# Substitutions in a minibinder against a YbjN domain-containing protein

The target is a YbjN domain-containing protein from Cytophagales.

Target sequence: MEHNLKYYYDIIENCIHRLGVDPVGCRSKDTEGHWSLKRGDITVWIDVWFIEREERAYFQVVAPIMEIPAGKTTRFYEDLLRLNDQLFGVAFTLYNHWCCLKVIREVNGLDPEEAYNMITRVGNYGIEYLKKLSKKYGDTGSRIDNRGGVAPGT

Starting binder sequence: DDDDDDDDDRARFGEFEIDYDAATADLVARFIEAKGRGSSKADRRRNREVRDILREILELLRSGKVRNVSDYFDDEDDLDEFLDLIDELEEEEQ

Backbone model:
């Protein structure tokens, strides 16, 4: 069964336009409801998709921040959990070998201003914590360079 | 210890950009799919979709948004055909 998500795609693309970026250039050609932006040295993925089992669509913003460090992993995980207690409206998550910032919600009742704030908050925290975590845990890898990537939660 | 970097422009709204790596990877994937439908290289040269994709990639190369297009290809034959078609497209602009 195919679901019409165009209303929510329009909200997201209006947010991207409001950020001063051409939404067409960010729109994935292969994955409907996927946009990829850059903010400084981080990538920001935006996804809107339907989950058949839930009979509901979701809106997600994810920024991969850094690879999980090879050493000090217990301390690293504790730091992320303590930061999650302090962050507003986002959380650190682990996906594959990456530490990511993530926020997700149902699209029902999605307000354009809320969508805008979700995107900008992930971008703002992403820049901040790339700098802070890289400084504390050293350079554990290269800058993220995900070509045509799909959001980690899909 | 660069705590004096309070004027970091990265926190401002106008710092979001198109992810050109993702955009280029998408264009290359579309090129490979579109050229795969053609029965010959001459048919692919005439294919409007293929040519439009090539122009988009060429603009990214000329603007400096993409530095090494070969990184986006897994198959050397696909890359070789891409380069041949790009050279021909550039010659047509002469």
């Amino acid at each position: 069964m195919e679901h019409n998500l165009k209303y929510y795609y329009d909200i997201i693309e209006n947010c991207i336009h409001r950020l001063g970026v051409d939404p067409v250039g960010c729109r994935s050609k292969d994955t409907e409801g996927h946009w990829s932006l850059k903010r400084g040295d981080i990538t920001v993925w935006i996804d809107v998709w339907f989950i058949e089992r839930e009979e509901r669509a979701y809106f997600q913003v994810v920024a991969p921040i850094m690879e999980i460090p090879a050493g000090k992993t217990t301390r690293f995980y504790e730091d992320l959990l303590r930061l999650n207690d302090q962050l507003f409206g986002v959380a650190f998550t682990l996906y594959n070998h990456w530490c990511c910032l993530k926020v997700i919600r149902e699209v029902n009742g999605l307000d354009p201003e809320e969508a805008y704030n979700m995107i900008t908050r992930v971008g703002n925290y992403g820049i901040e914590y790339l700098k802070k975590l890289s400084k504390k845990y050293g350079d554990t890898g290269s800058r993220i360079d995900n070509r045509g990537g799909v959001a980690p939660g899909t | 210890d660069d705590d004096d970097d309070d004027d970091d422009d990265r926190a401002r709204f106008g710092e979001f950009e198109i992810d050109y790596d993702a955009a280029t990877a998408d264009l290359v994937a579309r090129f490979i799919e579109a050229k795969g439908r053609g029965s010959s290289k001459a048919d692919r040269r005439r294919n409007r979709e293929v040519r439009d994709i090539l122009r988009e990639i060429l603009e990214l190369l000329r603007s400096g948004k993409v530095r090494n297009v070969s990184d986006y290809f897994d198959d050397e034959d696909d890359l070789d055909e891409f380069l041949d078609l790009i050279d021909e497209l550039e010659e047509e602009e002469q």

All structures and all changes in binding described here are computational predictions, and none has been checked by experiment.

## 1. A25Q and R30D

This mutant scores about the same as the starting design, which remains the reference. In binder helix 2, Gln25 only grazes target Arg147, which Ala25 rested against. Position 30 trades its contact with target Lys29 for a like-charge approach to target Asp30. Binder Leu27 and Glu56 now engage Lys29, perhaps compensating.

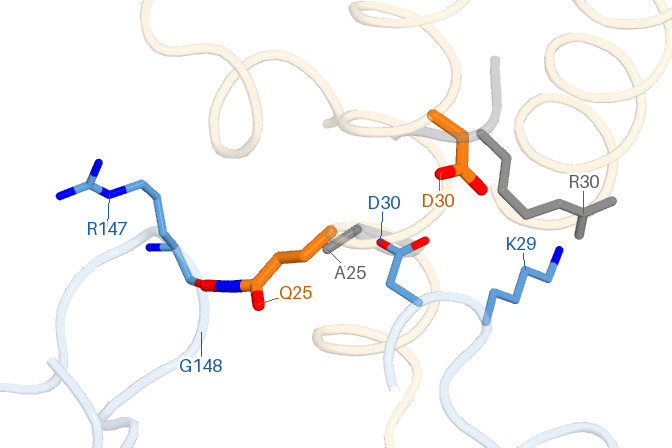
R30D and A25Q near target Lys29, Asp30 and Arg147, with old side chains in gray, new ones in orange and target residues in blue. Here and below, any dashes link polar atoms that lie close in one sampled model; the text goes by what most predictions agree on, which may be fewer bonds.

## 2. F13R and F16R

The calculation strongly disfavors this pair, and the reference is unchanged. Binder Phe13, in helix 1, has no lasting target contact, but loop residue Phe16 nestles among target Leu19, Leu37, Arg39, Val44, Ile119 and Thr120. The mutant cannot be placed reliably. A charge in that largely nonpolar pocket is a plausible cause, although the substitutions are not separated here.

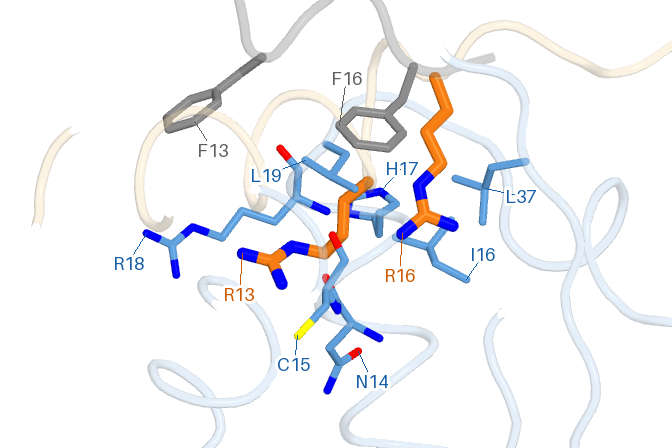
F16R and F13R overlaid on the earlier design's pose, near target Leu19 and Leu37.

## 3. E17V

E17V makes little difference to the calculation and is not retained. Binder loop residue 17 forms a backbone-to-backbone hydrogen bond with Lys38, on a target strand. Valine preserves it and adds nonpolar contact with that lysine, suggesting that the main chain matters more here than the glutamate.

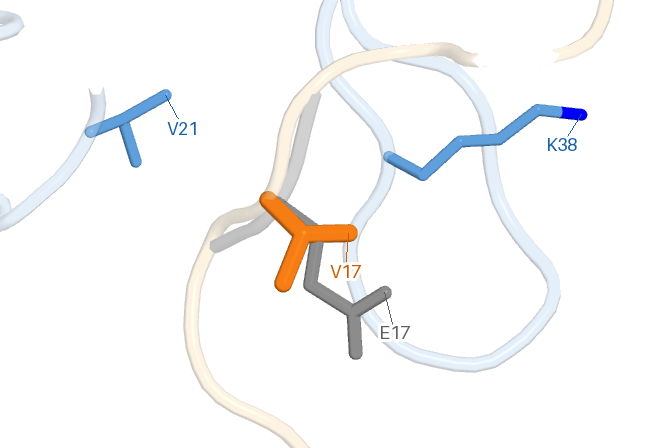
E17V beside target Val21 and Lys38.

## 4. F16T

Alone, F16T is heavily disfavored, so the binder keeps Phe16. No dependable binding arrangement emerges with threonine. This small, polar side chain probably cannot fill the space that the phenyl ring occupies between the target's helices and strands, which points to position 16 as an anchor.

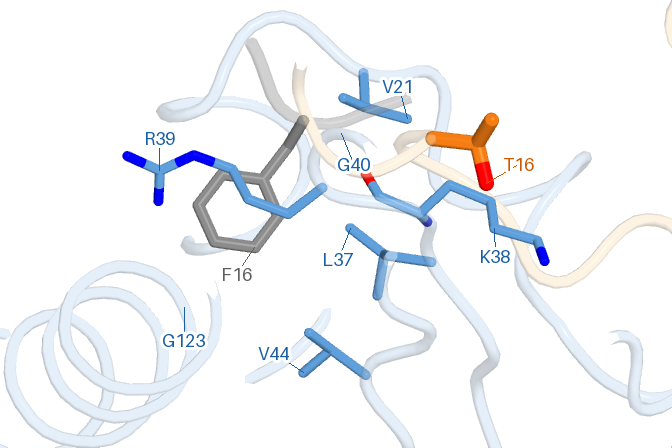
F16T overlaid on the earlier design's pose, near target Leu37, Arg39 and Val44.

## 5. D19Q

The calculation disfavors D19Q, and it is dropped. Binder loop residue Asp19 lies along target Ser36, Leu37 and Lys38, hydrogen-bonding to Ser36 through both backbone and side chain. The longer glutamine loses those bonds and bonds to target Thr43 instead. The binder shifts, and its new contacts with target Trp45 and Trp98 apparently do not offset the loss.

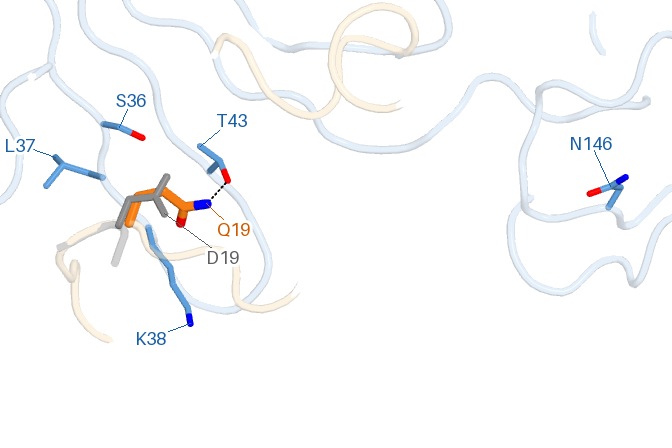
D19Q among target Ser36, Leu37, Lys38 and Thr43.

## 6. D26S and E33K

This helix 2 mutant is favored and becomes the reference. Binder Ser26 keeps the hydrogen bond that Asp26 made to the backbone of target Lys29, adds contact with target Ser28, and removes a negative charge near target Asp30. Binder Lys33 forms a salt bridge with that aspartate, whereas Glu33 had no regular partner. Binder Leu27 and Ala29 also settle against this target loop. Better charge matching probably helps, but neither substitution can be credited alone.

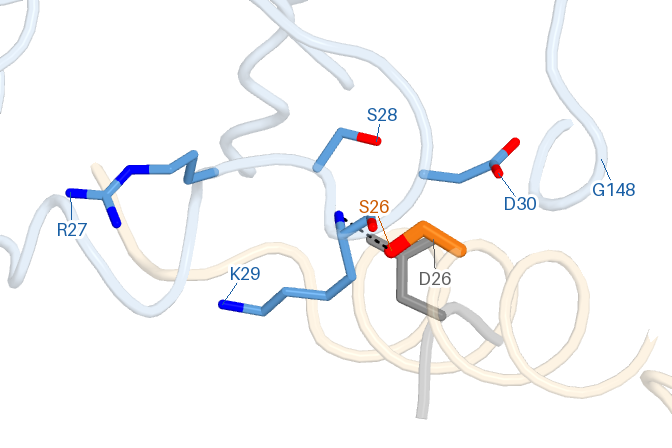
D26S beside target Ser28, Lys29 and Asp30.

## 7. F13L and K33S

Together these substitutions are disfavored, and neither is kept. In the current reference, binder Phe13 touches target Ile127, a contact that leucine does not hold. Ser33 gives up the salt bridge to target Asp30, and binder Ser26 loses its hold on target Ser28 and Lys29. Loosening of helix 2 may explain the result, though position 13 could contribute.

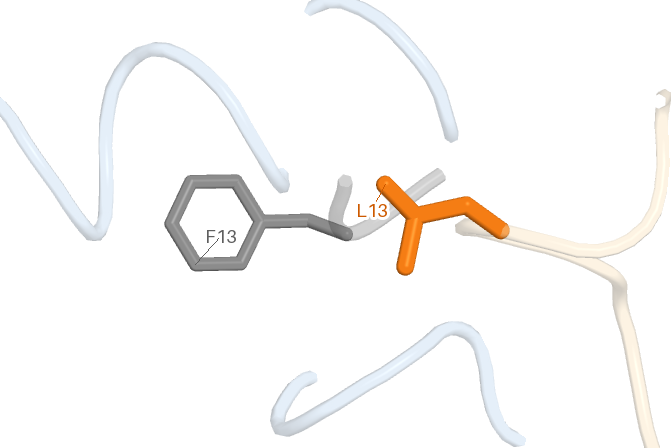
F13L with the old binder overlaid on the new pose, and no target residue close enough to draw.

## 8. E17A and E56A

The calculation is indifferent to this pair, so the reference stands. Binder Ala17 retains the backbone bond to target Lys38 while losing side-chain contact with it. Glu56, in binder helix 3, only brushes target Lys29, and alanine does not reach it. Both glutamates appear dispensable.

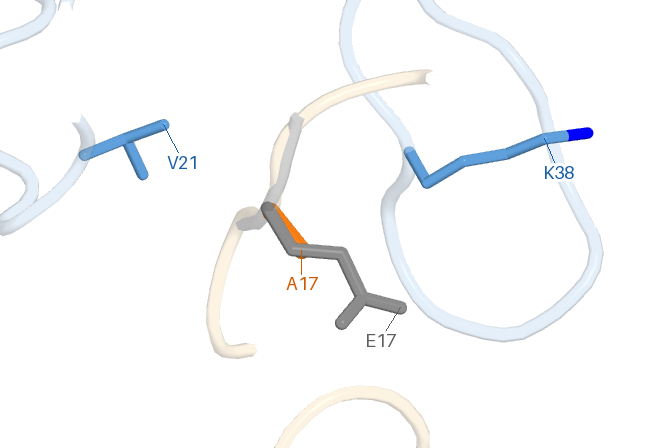
E17A beside target Val21 and Lys38.

## 9. A11R and F16W

The calculation favors this mutant, and both substitutions enter the reference. Binder Trp16 keeps target Leu19, Leu37, Arg39 and Val44 as neighbors, and meets Gly123 in place of Ile119 and Thr120. Binder Phe13 gains contact with target Asn124. Position 11, in helix 1, stays clear of the target before and after. A better fit of the larger ring is therefore the likelier explanation, although F16W is not tested alone.

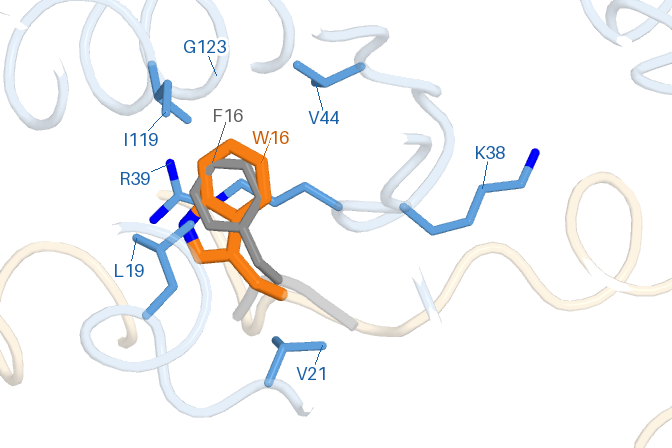
F16W among target Leu19, Arg39, Val44, Ile119 and Gly123.

## 10. E17W and A23V

This combination is strongly disfavored and is discarded. Binder Trp17 keeps the backbone bond to target Lys38, leans on that residue and bonds to the backbone of target Gly40. Val23, in helix 2, skims target Gly25 as alanine did. The binder moves, however, breaking the backbone bond from its Asp19 to target Ser36 and the contacts of its Phe13. The bulky indole may force this rearrangement, but valine cannot be excluded.

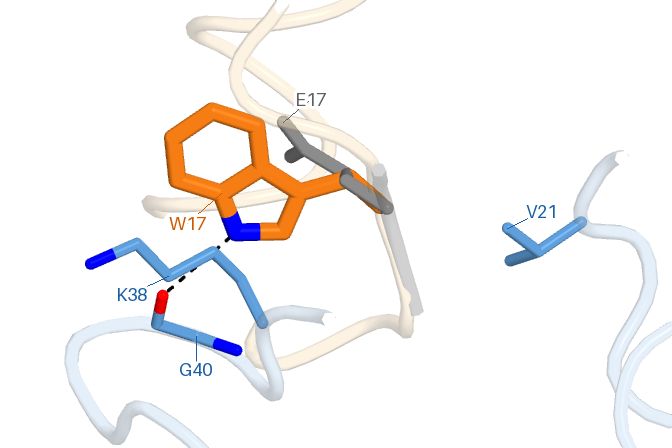
E17W near target Val21, Lys38 and Gly40.

## 11. F13R and E17V

The mutant is neither favored nor disfavored, leaving the reference in place. Binder Arg13 gives up the phenylalanine's contacts with target Asn124 and Ile127, while Val17 again rests against target Lys38. Salt bridges appear from binder Arg11 to target Asp41 and from binder Asp21 to Lys38, possibly compensating. The tolerance of Arg13 here suggests that F16R drove the result for mutant 2.

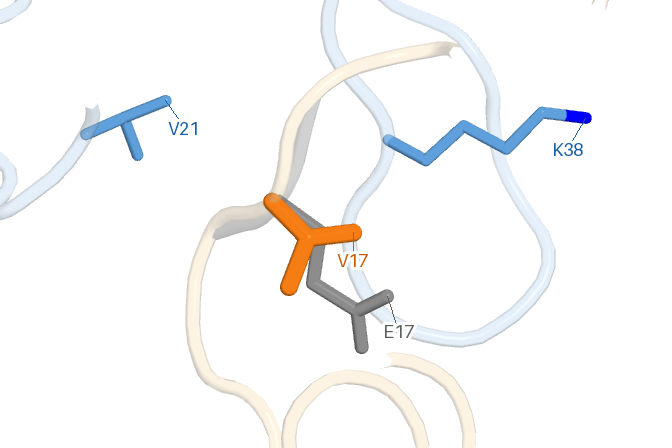
E17V next to target Val21 and Lys38.

## 12. F13W and A25V

These larger side chains are disfavored by the calculation and are not adopted. Binder Trp13 loses target Asn124 and scarcely reaches Ile127, and Val25 loses the alanine's contact with target Arg147. Binder Ser26 also disengages from target Ser28 and Lys29, while binder Arg30 approaches the like-charged Lys29. Poorer seating of helix 2 may be responsible, but cannot be traced to either substitution.

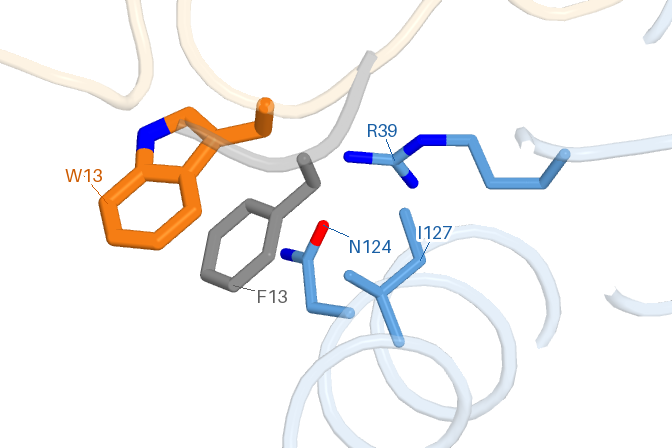
F13W near target Arg39, Asn124 and Ile127.

## 13. F13Y and D19Q

This mutant is disfavored by a wide margin, and the reference is retained. Binder Tyr13 preserves the contacts with target Asn124 and Ile127 and adds Arg39. Gln19 again exchanges the hydrogen bonds to target Ser36 for one to Thr43. The binder shifts, and its Ser26 loses the bond to target Lys29. The resemblance to mutant 5 implicates glutamine, though tyrosine may add to the penalty.

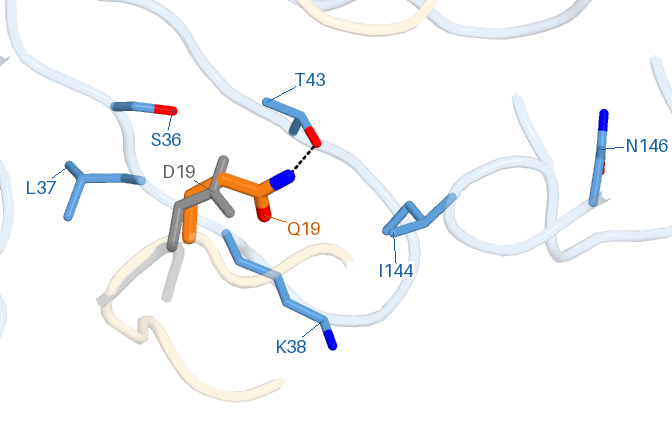
D19Q near target Ser36, Leu37, Lys38 and Thr43.

## 14. A23L

A23L is favored by the calculation and is carried forward as the reference. Binder Ala23 makes only glancing contact with target Gly25, whereas leucine lies against target Lys29, presumably along the nonpolar part of its side chain. The gain comes even though binder Phe13 leaves the target and binder Asp19 loses its backbone bond to target Ser36, so neither interaction seems essential.

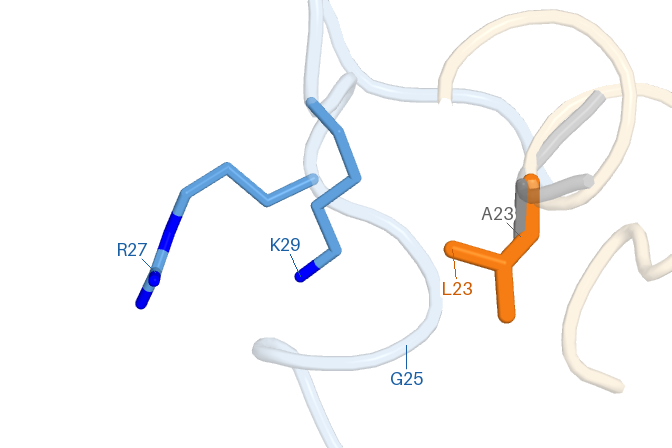
A23L near target Gly25, Arg27 and Lys29.

## 15. L23A and K33R

The calculation disfavors this pair, so binder Leu23 and Lys33 stay. Arg33 maintains the salt bridge to target Asp30, but Ala23 has only marginal contact with target Gly25 and Lys29. Because the reversion undoes the preceding gain, loss of the leucine contact is the simplest explanation.

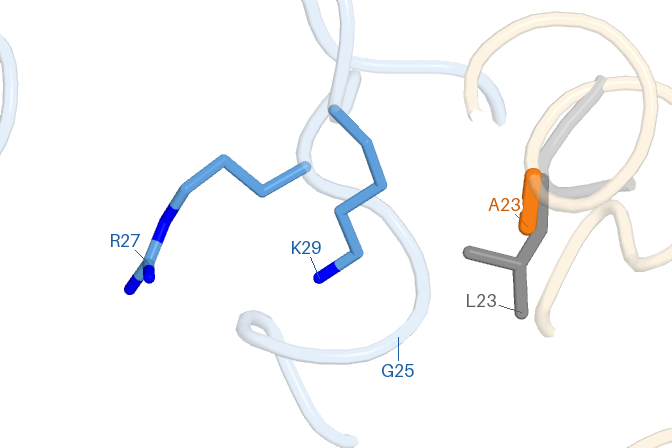
L23A near target Gly25, Arg27 and Lys29.

## 16. D9E and E17V

Predicted binding is essentially unchanged, and the mutant is not taken up. Position 9, in binder helix 1, has no persistent target contact with either acid. Binder Val17 once more keeps the backbone bond and adds contact with target Lys38, without evident benefit.

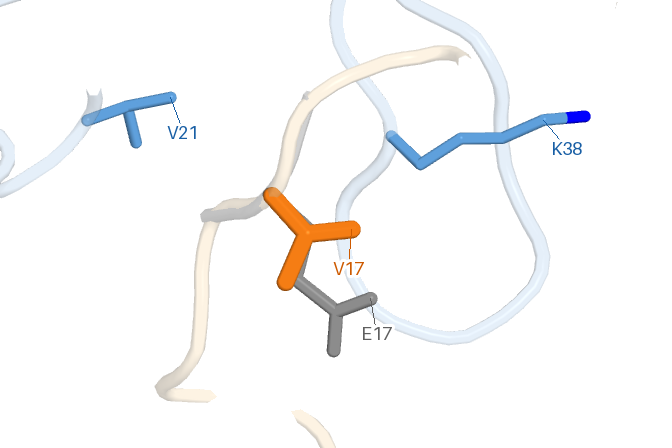
E17V alongside target Val21 and Lys38.

## 17. G14D and L23S

These substitutions are sharply disfavored, and the reference holds. Binder loop residue 14 keeps its backbone hydrogen bond to target Arg39, but Ser23 loses target Lys29 and merely grazes Gly25. The binder shifts, and its Ser26 leaves target Ser28 and Lys29 to bond with Asp30. Removing the leucine probably contributes, and replacing a flexible glycine may also strain the loop.

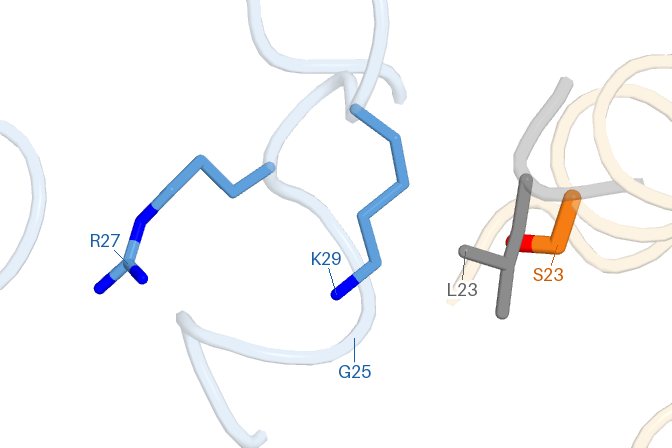
L23S near target Gly25, Arg27 and Lys29.

## Final design and the target's preferences

The best design is mutant 14, which carries A11R, F16W, A23L, D26S and E33K. The calculation strongly favors it over the starting design and models its interface with confidence.

Final binder sequence: DDDDDDDDDRRRFGEWEIDYDALTASLVARFIKAKGRGSSKADRRRNREVRDILREILELLRSGKVRNVSDYFDDEDDLDEFLDLIDELEEEEQ

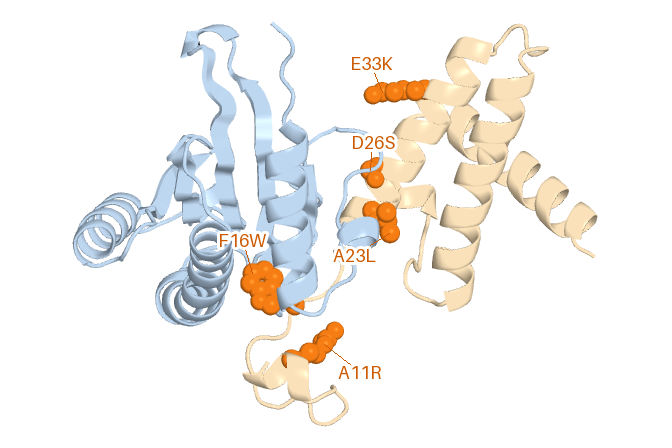
The whole final complex, with the target in pale blue, the binder in pale orange and side chains that differ from the start as orange spheres.

The predictions favor a large aromatic residue at binder position 16, where the final tryptophan sits among target Leu19, Leu37, Arg39, Val44, Ile119 and Gly123. The surrounding loop follows a target strand, with backbone hydrogen bonds from binder Gly14 to Arg39 and from binder residue 17 to Lys38. Glutamate, valine and alanine are all tolerated at 17, while position 19 favors the short aspartate that bonds to target Ser36.

Binder helix 2 carries the other part of the interface, against the target loop from Ser28 to Asp30. Here the predictions favor leucine at 23, which joins binder Leu27 against target Lys29. They also favor the pairing of a neutral hydrogen-bonding serine at 26 with a lysine at 33 that meets target Asp30.

The calculations argue against threonine or arginine at binder position 16, glutamine at 19 and small residues at 23. Tryptophan at 17 and aspartate at 14 are also suspect, though each is tested only alongside another substitution. Extra contacts are not enough in themselves, since every mutant that shifts the binder gains some and is still disfavored.